Q: The target is a nonstructural protein, possibly just one domain of it: MLKKIFAIYDEKSEAYLQPFFMDTNGQAIRAITDCLSDPDHNFARHPSDYTLFIIGEFDNNTASIDSFKTSLGNLVEFKPKVAQLHSITGDLEQGDNK

The starting nanobody, numbered sequentially, is: EVQLLESGGGLVQPGGSLRLSCAASGRLDNLLRMAWFRQAPGKERELVSEIRLFNYIKYADSVKGRFTISRDNSKNTLYLQMNSLKPEDTAVYYCNARLFEGDDKVDYWGQGTLVTVSS

Modelled complex:
């Protein structure tokens, strides 16, 4: 079975966070959306600092890794629509710019 | 299928310490978080601490500075180090794992371990 490998790039630290596995891009995006729904989470505080990538696939039968890198989007693109619609200055400032 | 088994509960004096363990059997594929919850008699089950993806750790305000959550990936085990225990910490403590099964988020729970803080 192929597992997808994801990593988040943190523009402030100029490094990728520890990679993680999911079966689908949708699962990875939903996991990120859950983090964005928690106002105390670093992703929710500064979503524009983070970009989600798929960086490869892992075959758990053979341990083969196929590496590539494709952006799935900046975390600001995954914020709940209500929060994005309230950003009148173009800043992603949920809570503080309200 | 995932099974969670808690251990390390018991009777302890106020100010004492306990370390809870939660051994997971089965595969934790597509894991979203692991957590400790507790339920005191007559109260709702409440979150004590959790570890989410990206090593994001959260504590309930009532336990911050006293409790430490950690995970040993090589043993597939979640820990809760509880220091400076108070009578208010008396509860059954439950281990939780949340993961994807297909498109569904699924929660697995252990049976709980009793912690009693009393003189």

All structures and outcomes here are computed, not measured, with binding changes reflecting how a model rates each predicted interface.

The first candidate is N30L/F54G. In CDR1, Asn30 hydrogen-bonds to the target's Lys3 and Asp23 and rests against Met22. In CDR2, Phe54 sits among the target's Ile8, Leu17, Phe20, Ile32 and Phe43. How does it fare?

A: It scores below the starting design, which stays the reference. Leu30 touches target Met22 and Asp23 without hydrogen bonds, and Gly54 only grazes the hydrophobic pocket. Either loss could outweigh a new salt bridge from binder Asp29 to target Lys3.

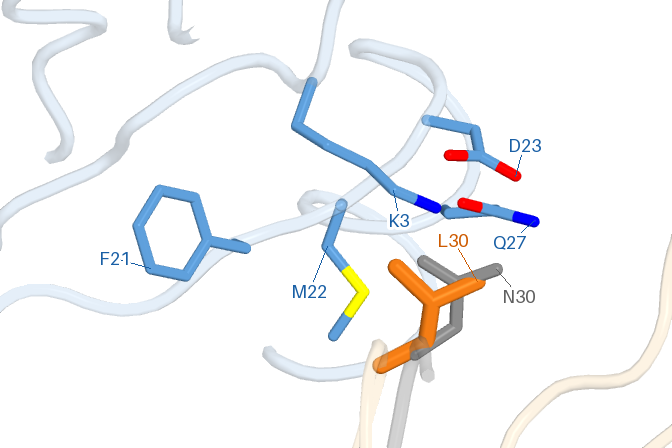
N30L beside target Lys3, Met22 and Asp23, with the old side chain gray, the new one orange and target residues blue. Each close-up shows one of several predicted models, with close polar atoms joined by dashes; the text goes by what most predictions agree on, which may be fewer bonds.

Q: What about N30E/F100Y? Asn30 has those hydrogen bonds, and Phe100 in CDR3 lies against the target's Met22, Gln27 and Arg30.

A: Predicted affinity decreases sharply. The model cannot place this binder with confidence, so its contacts cannot be interpreted. A carboxylate near target Asp23 might be repelled, but that is an inference from the starting structure.

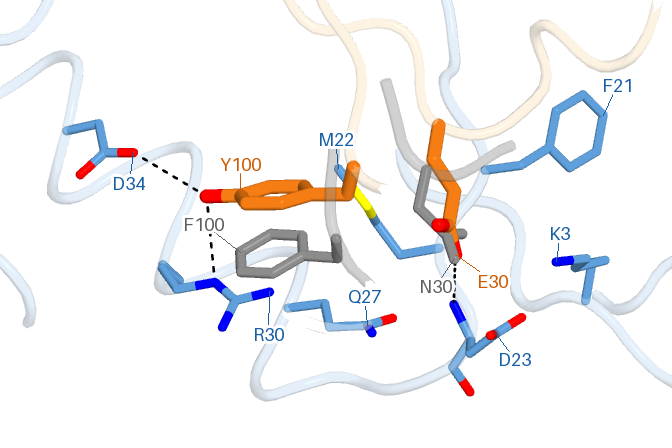
N30E/F100Y with target Lys3, Met22, Asp23, Gln27 and Arg30.

Q: In D29G/K105S, Asp29 in CDR1 only brushes target Lys3. Lys105 in CDR3 forms a salt bridge with target Asp34, close to the positive Arg30. What happens?

A: The calculation disfavors it. Neither new residue holds a steady contact, and binder Asn30 trades its bond to the target's Asp23 backbone for one to Gln27. Binder Arg52 picks up target Asp34, but this apparently does not make up for the losses.

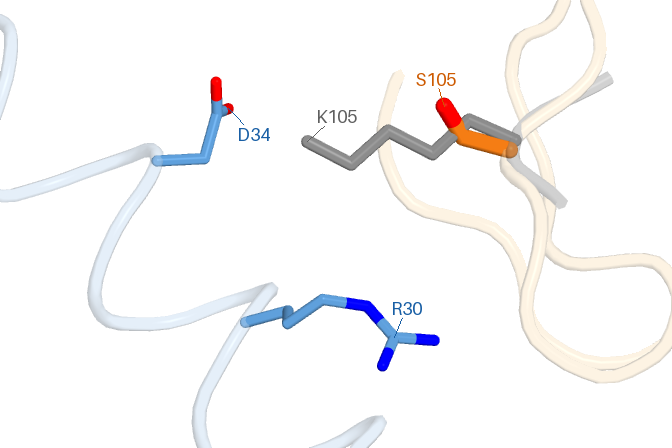
K105S near target Arg30 and Asp34.

Q: D29H/G102L changes the same marginal Asp29, along with Gly102 in CDR3, whose backbone hydrogen-bonds to target Gln27. Where does it land?

A: Below the reference. His29 skims target Lys3 and Asn60, and Leu102 keeps the backbone bond, so the contacts do not explain the decline. The loop may prefer glycine's flexibility.

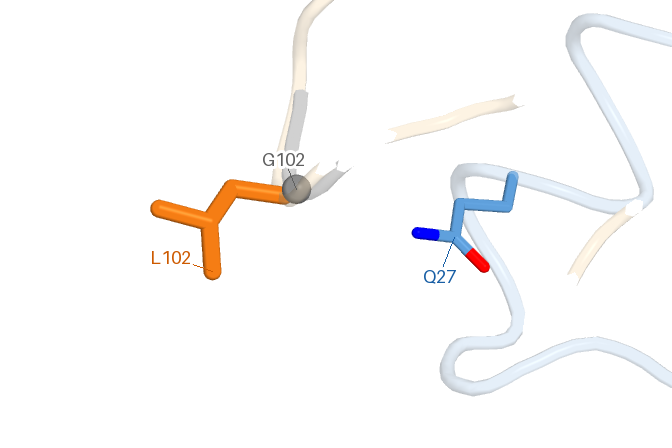
G102L beside target Gln27.

Q: F54H/K105R replaces the phenyl ring in the hydrophobic pocket and the lysine paired with target Asp34. What is the result?

A: Predicted affinity increases, and this becomes the reference. His54 keeps target Leu17, Phe20 and Phe43, loses Ile8 and Ile32, and hydrogen-bonds to the Gln18 backbone. Arg105 preserves the salt bridge, still near target Arg30. The added hydrogen bond or arginine's broader charged group could help, but the two changes cannot be separated.

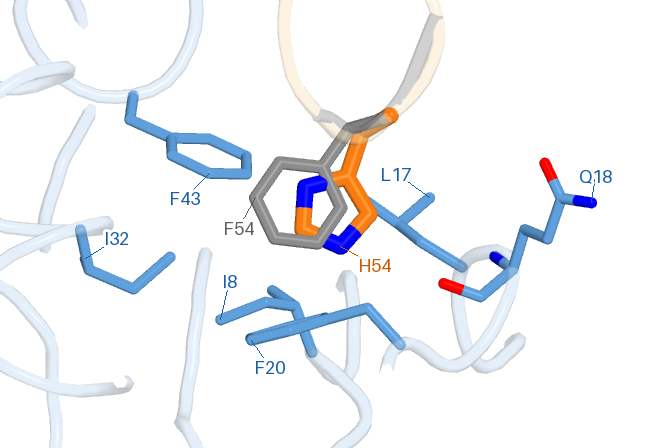
F54H among target Ile8, Leu17, Gln18, Phe20, Ile32 and Phe43.

Q: Next is N30R/D103N. Asn30 links target Lys3 and Asp23, while the backbone of Asp103 in CDR3 bonds to target Arg30. How does it compare?

A: It scores far below the reference. Asn103 keeps the backbone bond. The binder's new Arg30 forms a salt bridge with target Asp23 but brings positive charge close to Lys3, as does binder Arg27. His54 also loses its bond to target Gln18. A site with both charges plausibly suits a neutral amide better.

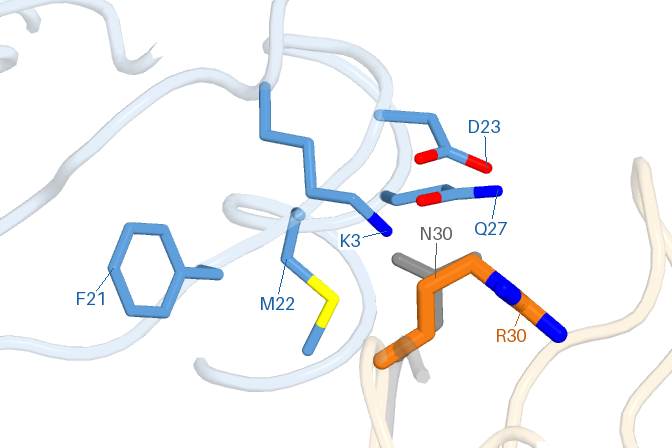
N30R with target Lys3, Met22 and Asp23.

Q: R52N/H54F lies within CDR2. In the reference, Arg52 only grazes target Asp34, and His54 occupies the pocket while bonding to the Gln18 backbone. What follows?

A: The calculation strongly favors it, making it the new reference, with R52N and K105R carried forward. Asn52 hydrogen-bonds to target His41, and the restored Phe54 contacts Ile8, Phe20, Ile32, Cys35 and Phe43. Binder Leu53 gains target Ala31, and binder Tyr56 shifts its hydrogen bond from target Asp38 to the Asp40 backbone. The shorter residue at 52 probably lets the loop settle more closely, though the restored ring may also contribute.

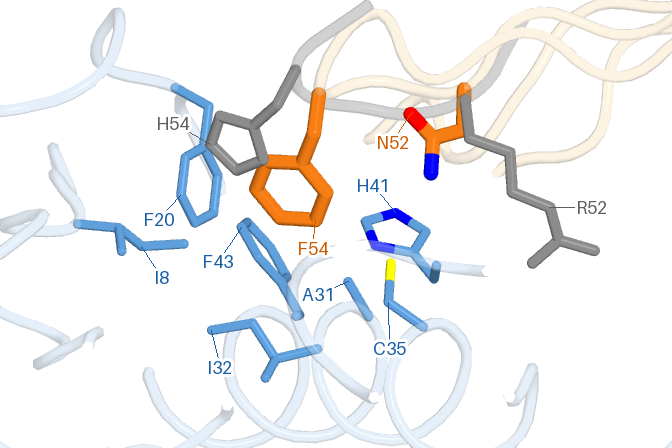
R52N/H54F near target Ile8, Phe20, Ile32, Cys35, His41 and Phe43, with the old binder overlaid on the new pose.

Q: And N55H/F100T? Asn55 in CDR2 hydrogen-bonds to target Gln18, and Phe100 covers target Met22, Gln27 and Arg30.

A: Predicted affinity falls steeply. His55 retains the bond. Thr100 touches target Gln27 and hydrogen-bonds to Arg30, but no longer reaches Met22. Losing the ring's broad nonpolar surface is the likelier cause.

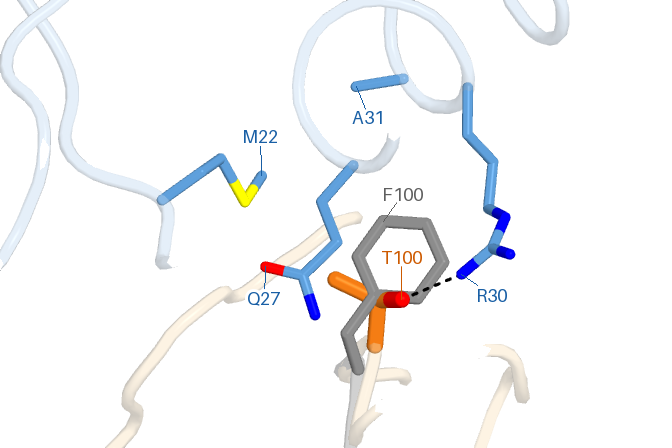
F100T with target Met22, Gln27 and Arg30.

Q: In R33L/L53Y, Arg33 in CDR1 has no lasting target contact, while Leu53 in CDR2 nestles against target Phe20 and Ala31. How does that score?

A: Far below the reference. Leu33 makes no steady contact either, and Tyr53 keeps only target Phe20. Binder Asn52 loses target His41, and binder Phe54 exchanges target Ile8 for Ala31. The larger ring seems to unsettle its CDR2 neighbors, although an indirect role for Arg33 remains possible.

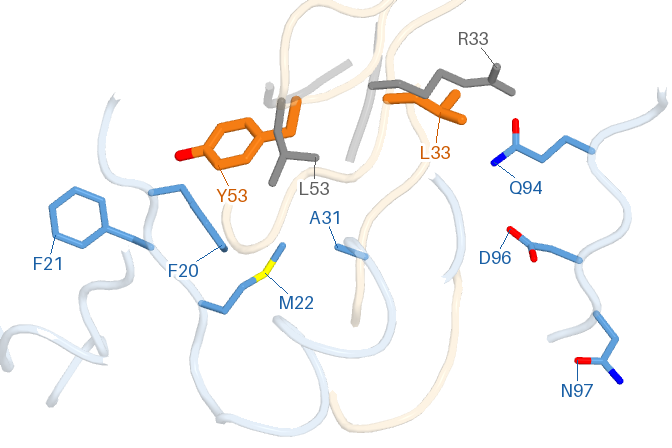
R33L/L53Y with target Phe20, Met22 and Ala31.

Q: F54L/D107L alters the pocket-filling Phe54 and also Asp107, a CDR3 residue with no stable hold on the target. What does the model give?

A: A large decrease in predicted affinity. Leu54 reaches only target Phe20 and Phe43, while Leu107 brushes the target's C-terminal tail. The binder shifts, and its Asn52 loses target His41. Leucine is hydrophobic, but probably too small to fill this pocket.

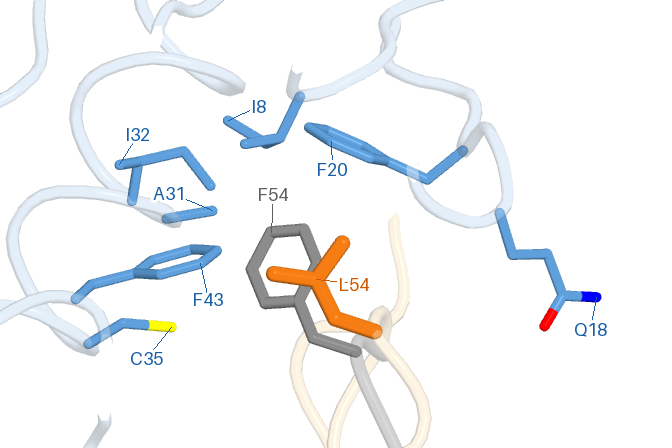
F54L among target Ile8, Phe20, Ile32, Cys35 and Phe43.

Q: What about L32M/L53F? Leu32 in CDR1 rests on target Ala31, and Leu53 on target Phe20 and Ala31.

A: It is strongly disfavored. Met32 makes only glancing contact, while Phe53 spreads over target Phe20, Met22, Ala31, Ile32 and Cys35. Meanwhile binder Phe54 loses target Phe20 and Ile32, and Asn52 loses its hydrogen bond. The new ring appears to compete with Phe54, showing how one residue can gain contacts at a neighbor's expense.

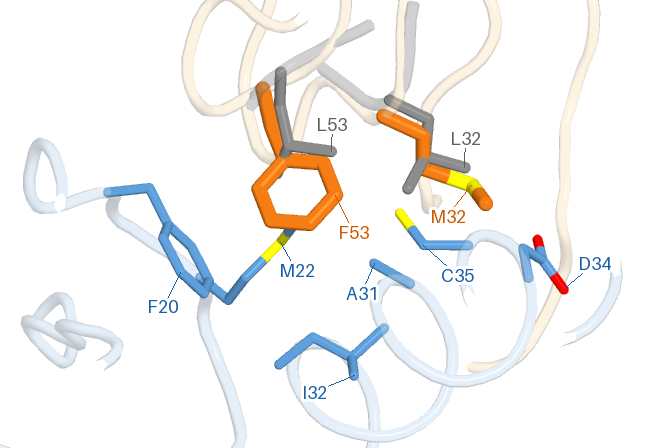
L32M/L53F with target Phe20, Met22, Ala31, Ile32 and Cys35.

Q: R98H/D107E changes two CDR3 residues that have no consistent target contact. What is the outcome?

A: It scores about level with the reference, which is retained. His98 and Glu107 do not engage the target steadily either, which likely explains why little changes.

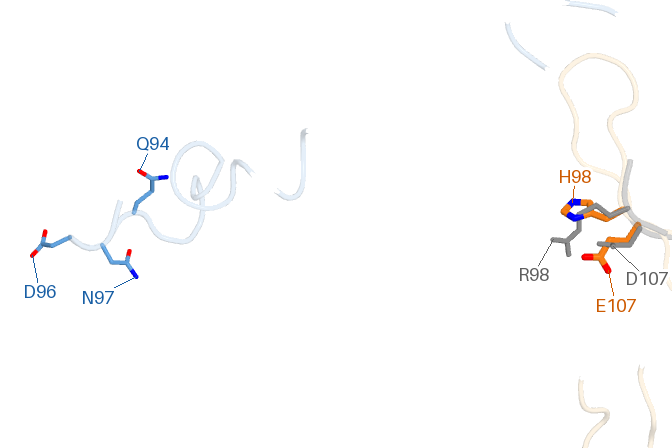
R98H/D107E with target Gln94, Asp96 and Asn97.

Q: N30Y/N52H replaces the asparagine bonded to target Lys3 and Asp23 and the one bonded to target His41. How does it do?

A: Predicted affinity drops substantially. Tyr30 lies along target Phe21, Met22 and Asp23 and still bonds to Asp23, but loses Lys3. His52 finds no steady partner, binder Leu53 leaves target Ala31, and binder Tyr56 returns to target Asp38. Both sites seem to suit a compact amide better than a ring.

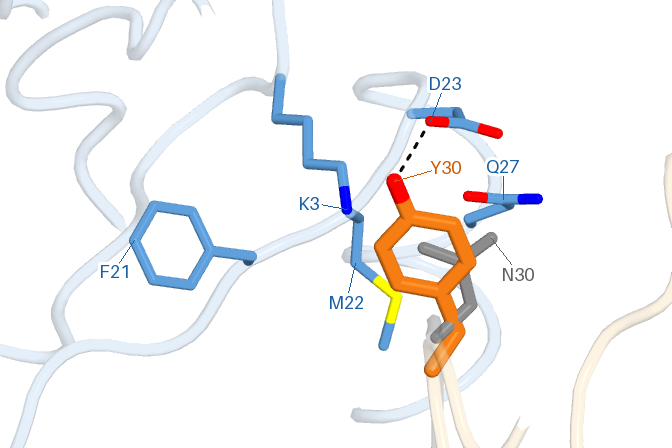
N30Y beside target Lys3, Phe21, Met22 and Asp23.

Q: In L32F/L53Q, both outgoing leucines touch target Ala31, and Leu53 also meets Phe20. What happens?

A: The calculation puts it far below the reference. Phe32 maintains the Ala31 contact, but Gln53 holds only Phe20. A polar amide is probably a poor match for this nonpolar patch, though the added bulk at 32 may also cost something.

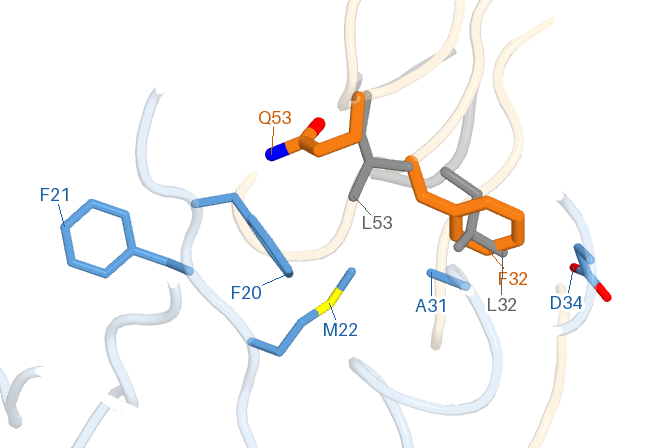
L32F/L53Q with target Phe20, Met22 and Ala31.

Q: F100Y/D107S changes the ring lying on target Met22, Gln27 and Arg30, plus the unengaged Asp107. How does it score?

A: Below the reference. Tyr100 has the same partners and Ser107 has no steady ones, so the contacts offer no explanation. Since tyrosine can keep these contacts, N30E looks the likelier cause of the uncertain pose in N30E/F100Y, although the backgrounds differ.

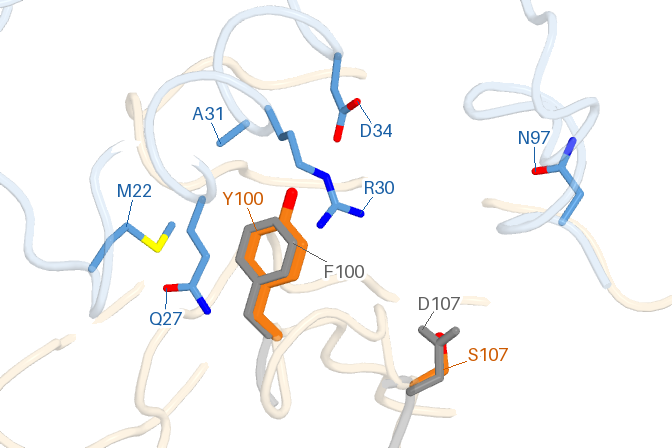
F100Y/D107S with target Met22, Gln27, Arg30 and Asn97.

Q: Consider Y56R/G102F. Tyr56 in CDR2 lies against target Asp40 and His41 and bonds to the Asp40 backbone. Gly102 bonds to target Gln27 through its own backbone.

A: Predicted affinity decreases. Arg56 forms a salt bridge with target Asp38 and still touches His41, but gives up Asp40. Phe102 keeps the backbone bond, while binder Leu53 loses target Ala31. An exposed salt bridge may be worth less than tyrosine's fit, and bulk at 102 again accompanies a decline.

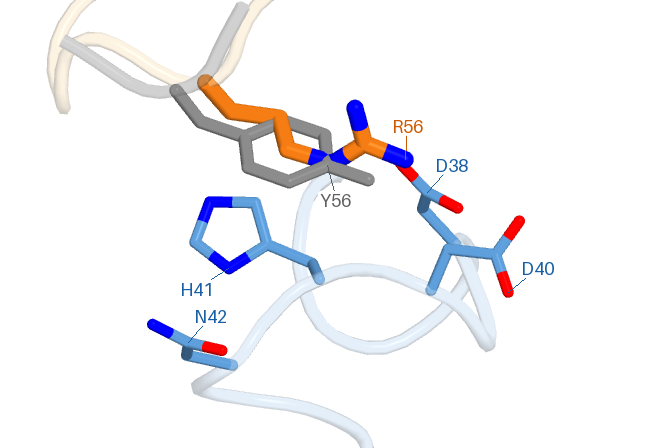
Y56R with target Asp38, Asp40 and His41.

Q: N52Q/D103E lengthens two side chains by one carbon each. Asn52 bonds to target His41, and Asp103's backbone to target Arg30. What results?

A: It is heavily disfavored. Glu103 preserves the backbone bond, but Gln52 merely grazes His41. Binder Leu53 loses target Phe20 and Ala31, and binder Tyr56 swings back to target Asp38. Because the amide chemistry is unchanged, length probably matters at 52, consistent with the arginine and histidine versions.

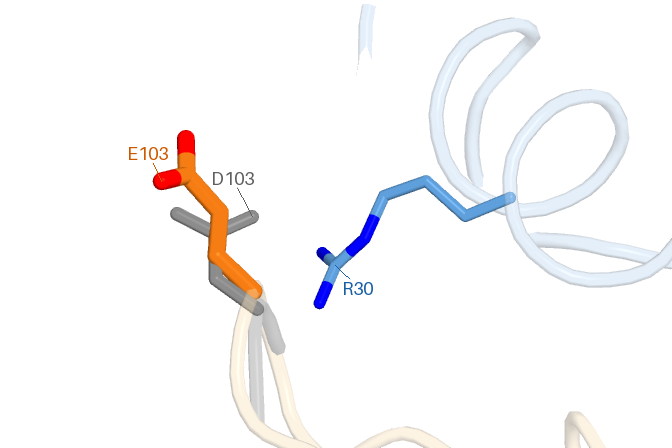
D103E beside target Arg30.

Q: In K58Y/D107Y, Lys58 in CDR2 forms a salt bridge with target Asp38, and Asp107 has no steady partner. How does it fare?

A: It scores below the reference. Tyr58 makes no stable contact, while Tyr107 touches target Asp91 and bonds to its backbone. The binder moves, and its Leu53 loses target Ala31. The new tail contact apparently cannot offset the lost salt bridge and altered pose.

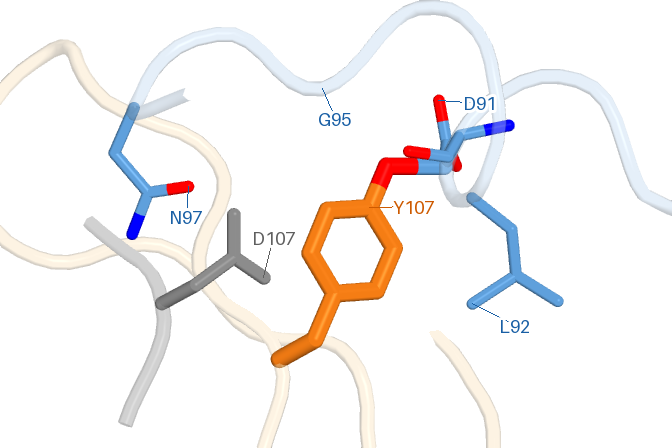
D107Y near target Asp91, Leu92, Gly95 and Asn97.

Q: Which design is best overall?

A: The starting nanobody with R52N/K105R, which scores far above the start and has a confidently predicted interface: EVQLLESGGGLVQPGGSLRLSCAASGRLDNLLRMAWFRQAPGKERELVSEINLFNYIKYADSVKGRFTISRDNSKNTLYLQMNSLKPEDTAVYYCNARLFEGDDRVDYWGQGTLVTVSS

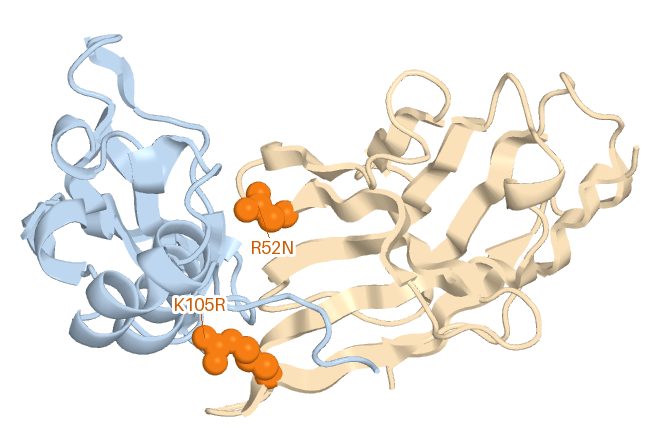
The final complex, with the target pale blue, the binder pale orange and side chains that differ from the start as orange spheres.

Q: What does this target want from a binder?

A: The predictions favor a closely fitted CDR2, though paired substitutions make each preference an inference. Phe54 fills the target pocket of Ile8, Phe20, Ile32, Cys35 and Phe43. Histidine appears tolerated there, while glycine and leucine leave it underfilled. Beside it, a medium aliphatic Leu53 suits target Phe20 and Ala31, and a short Asn52 bonds to His41. Asn55, Tyr56 and Lys58 engage target Gln18, Asp40 and Asp38, respectively.

In CDR1, the calculation prefers a neutral Asn30 between target Lys3 and Asp23, with Leu32 against Ala31. In CDR3, it favors Phe100 over target Met22, Gln27 and Arg30, backbone bonds from Gly102 and Asp103, and a positive residue at 105 for target Asp34.

The predictions argue against charge or bulk at binder position 30, anything longer than asparagine at 52, rings or a polar amide at 53, shrinking the rings at 54 and 100, and large side chains at 102. Reaching for the target's C-terminal tail brings no predicted benefit in these candidates.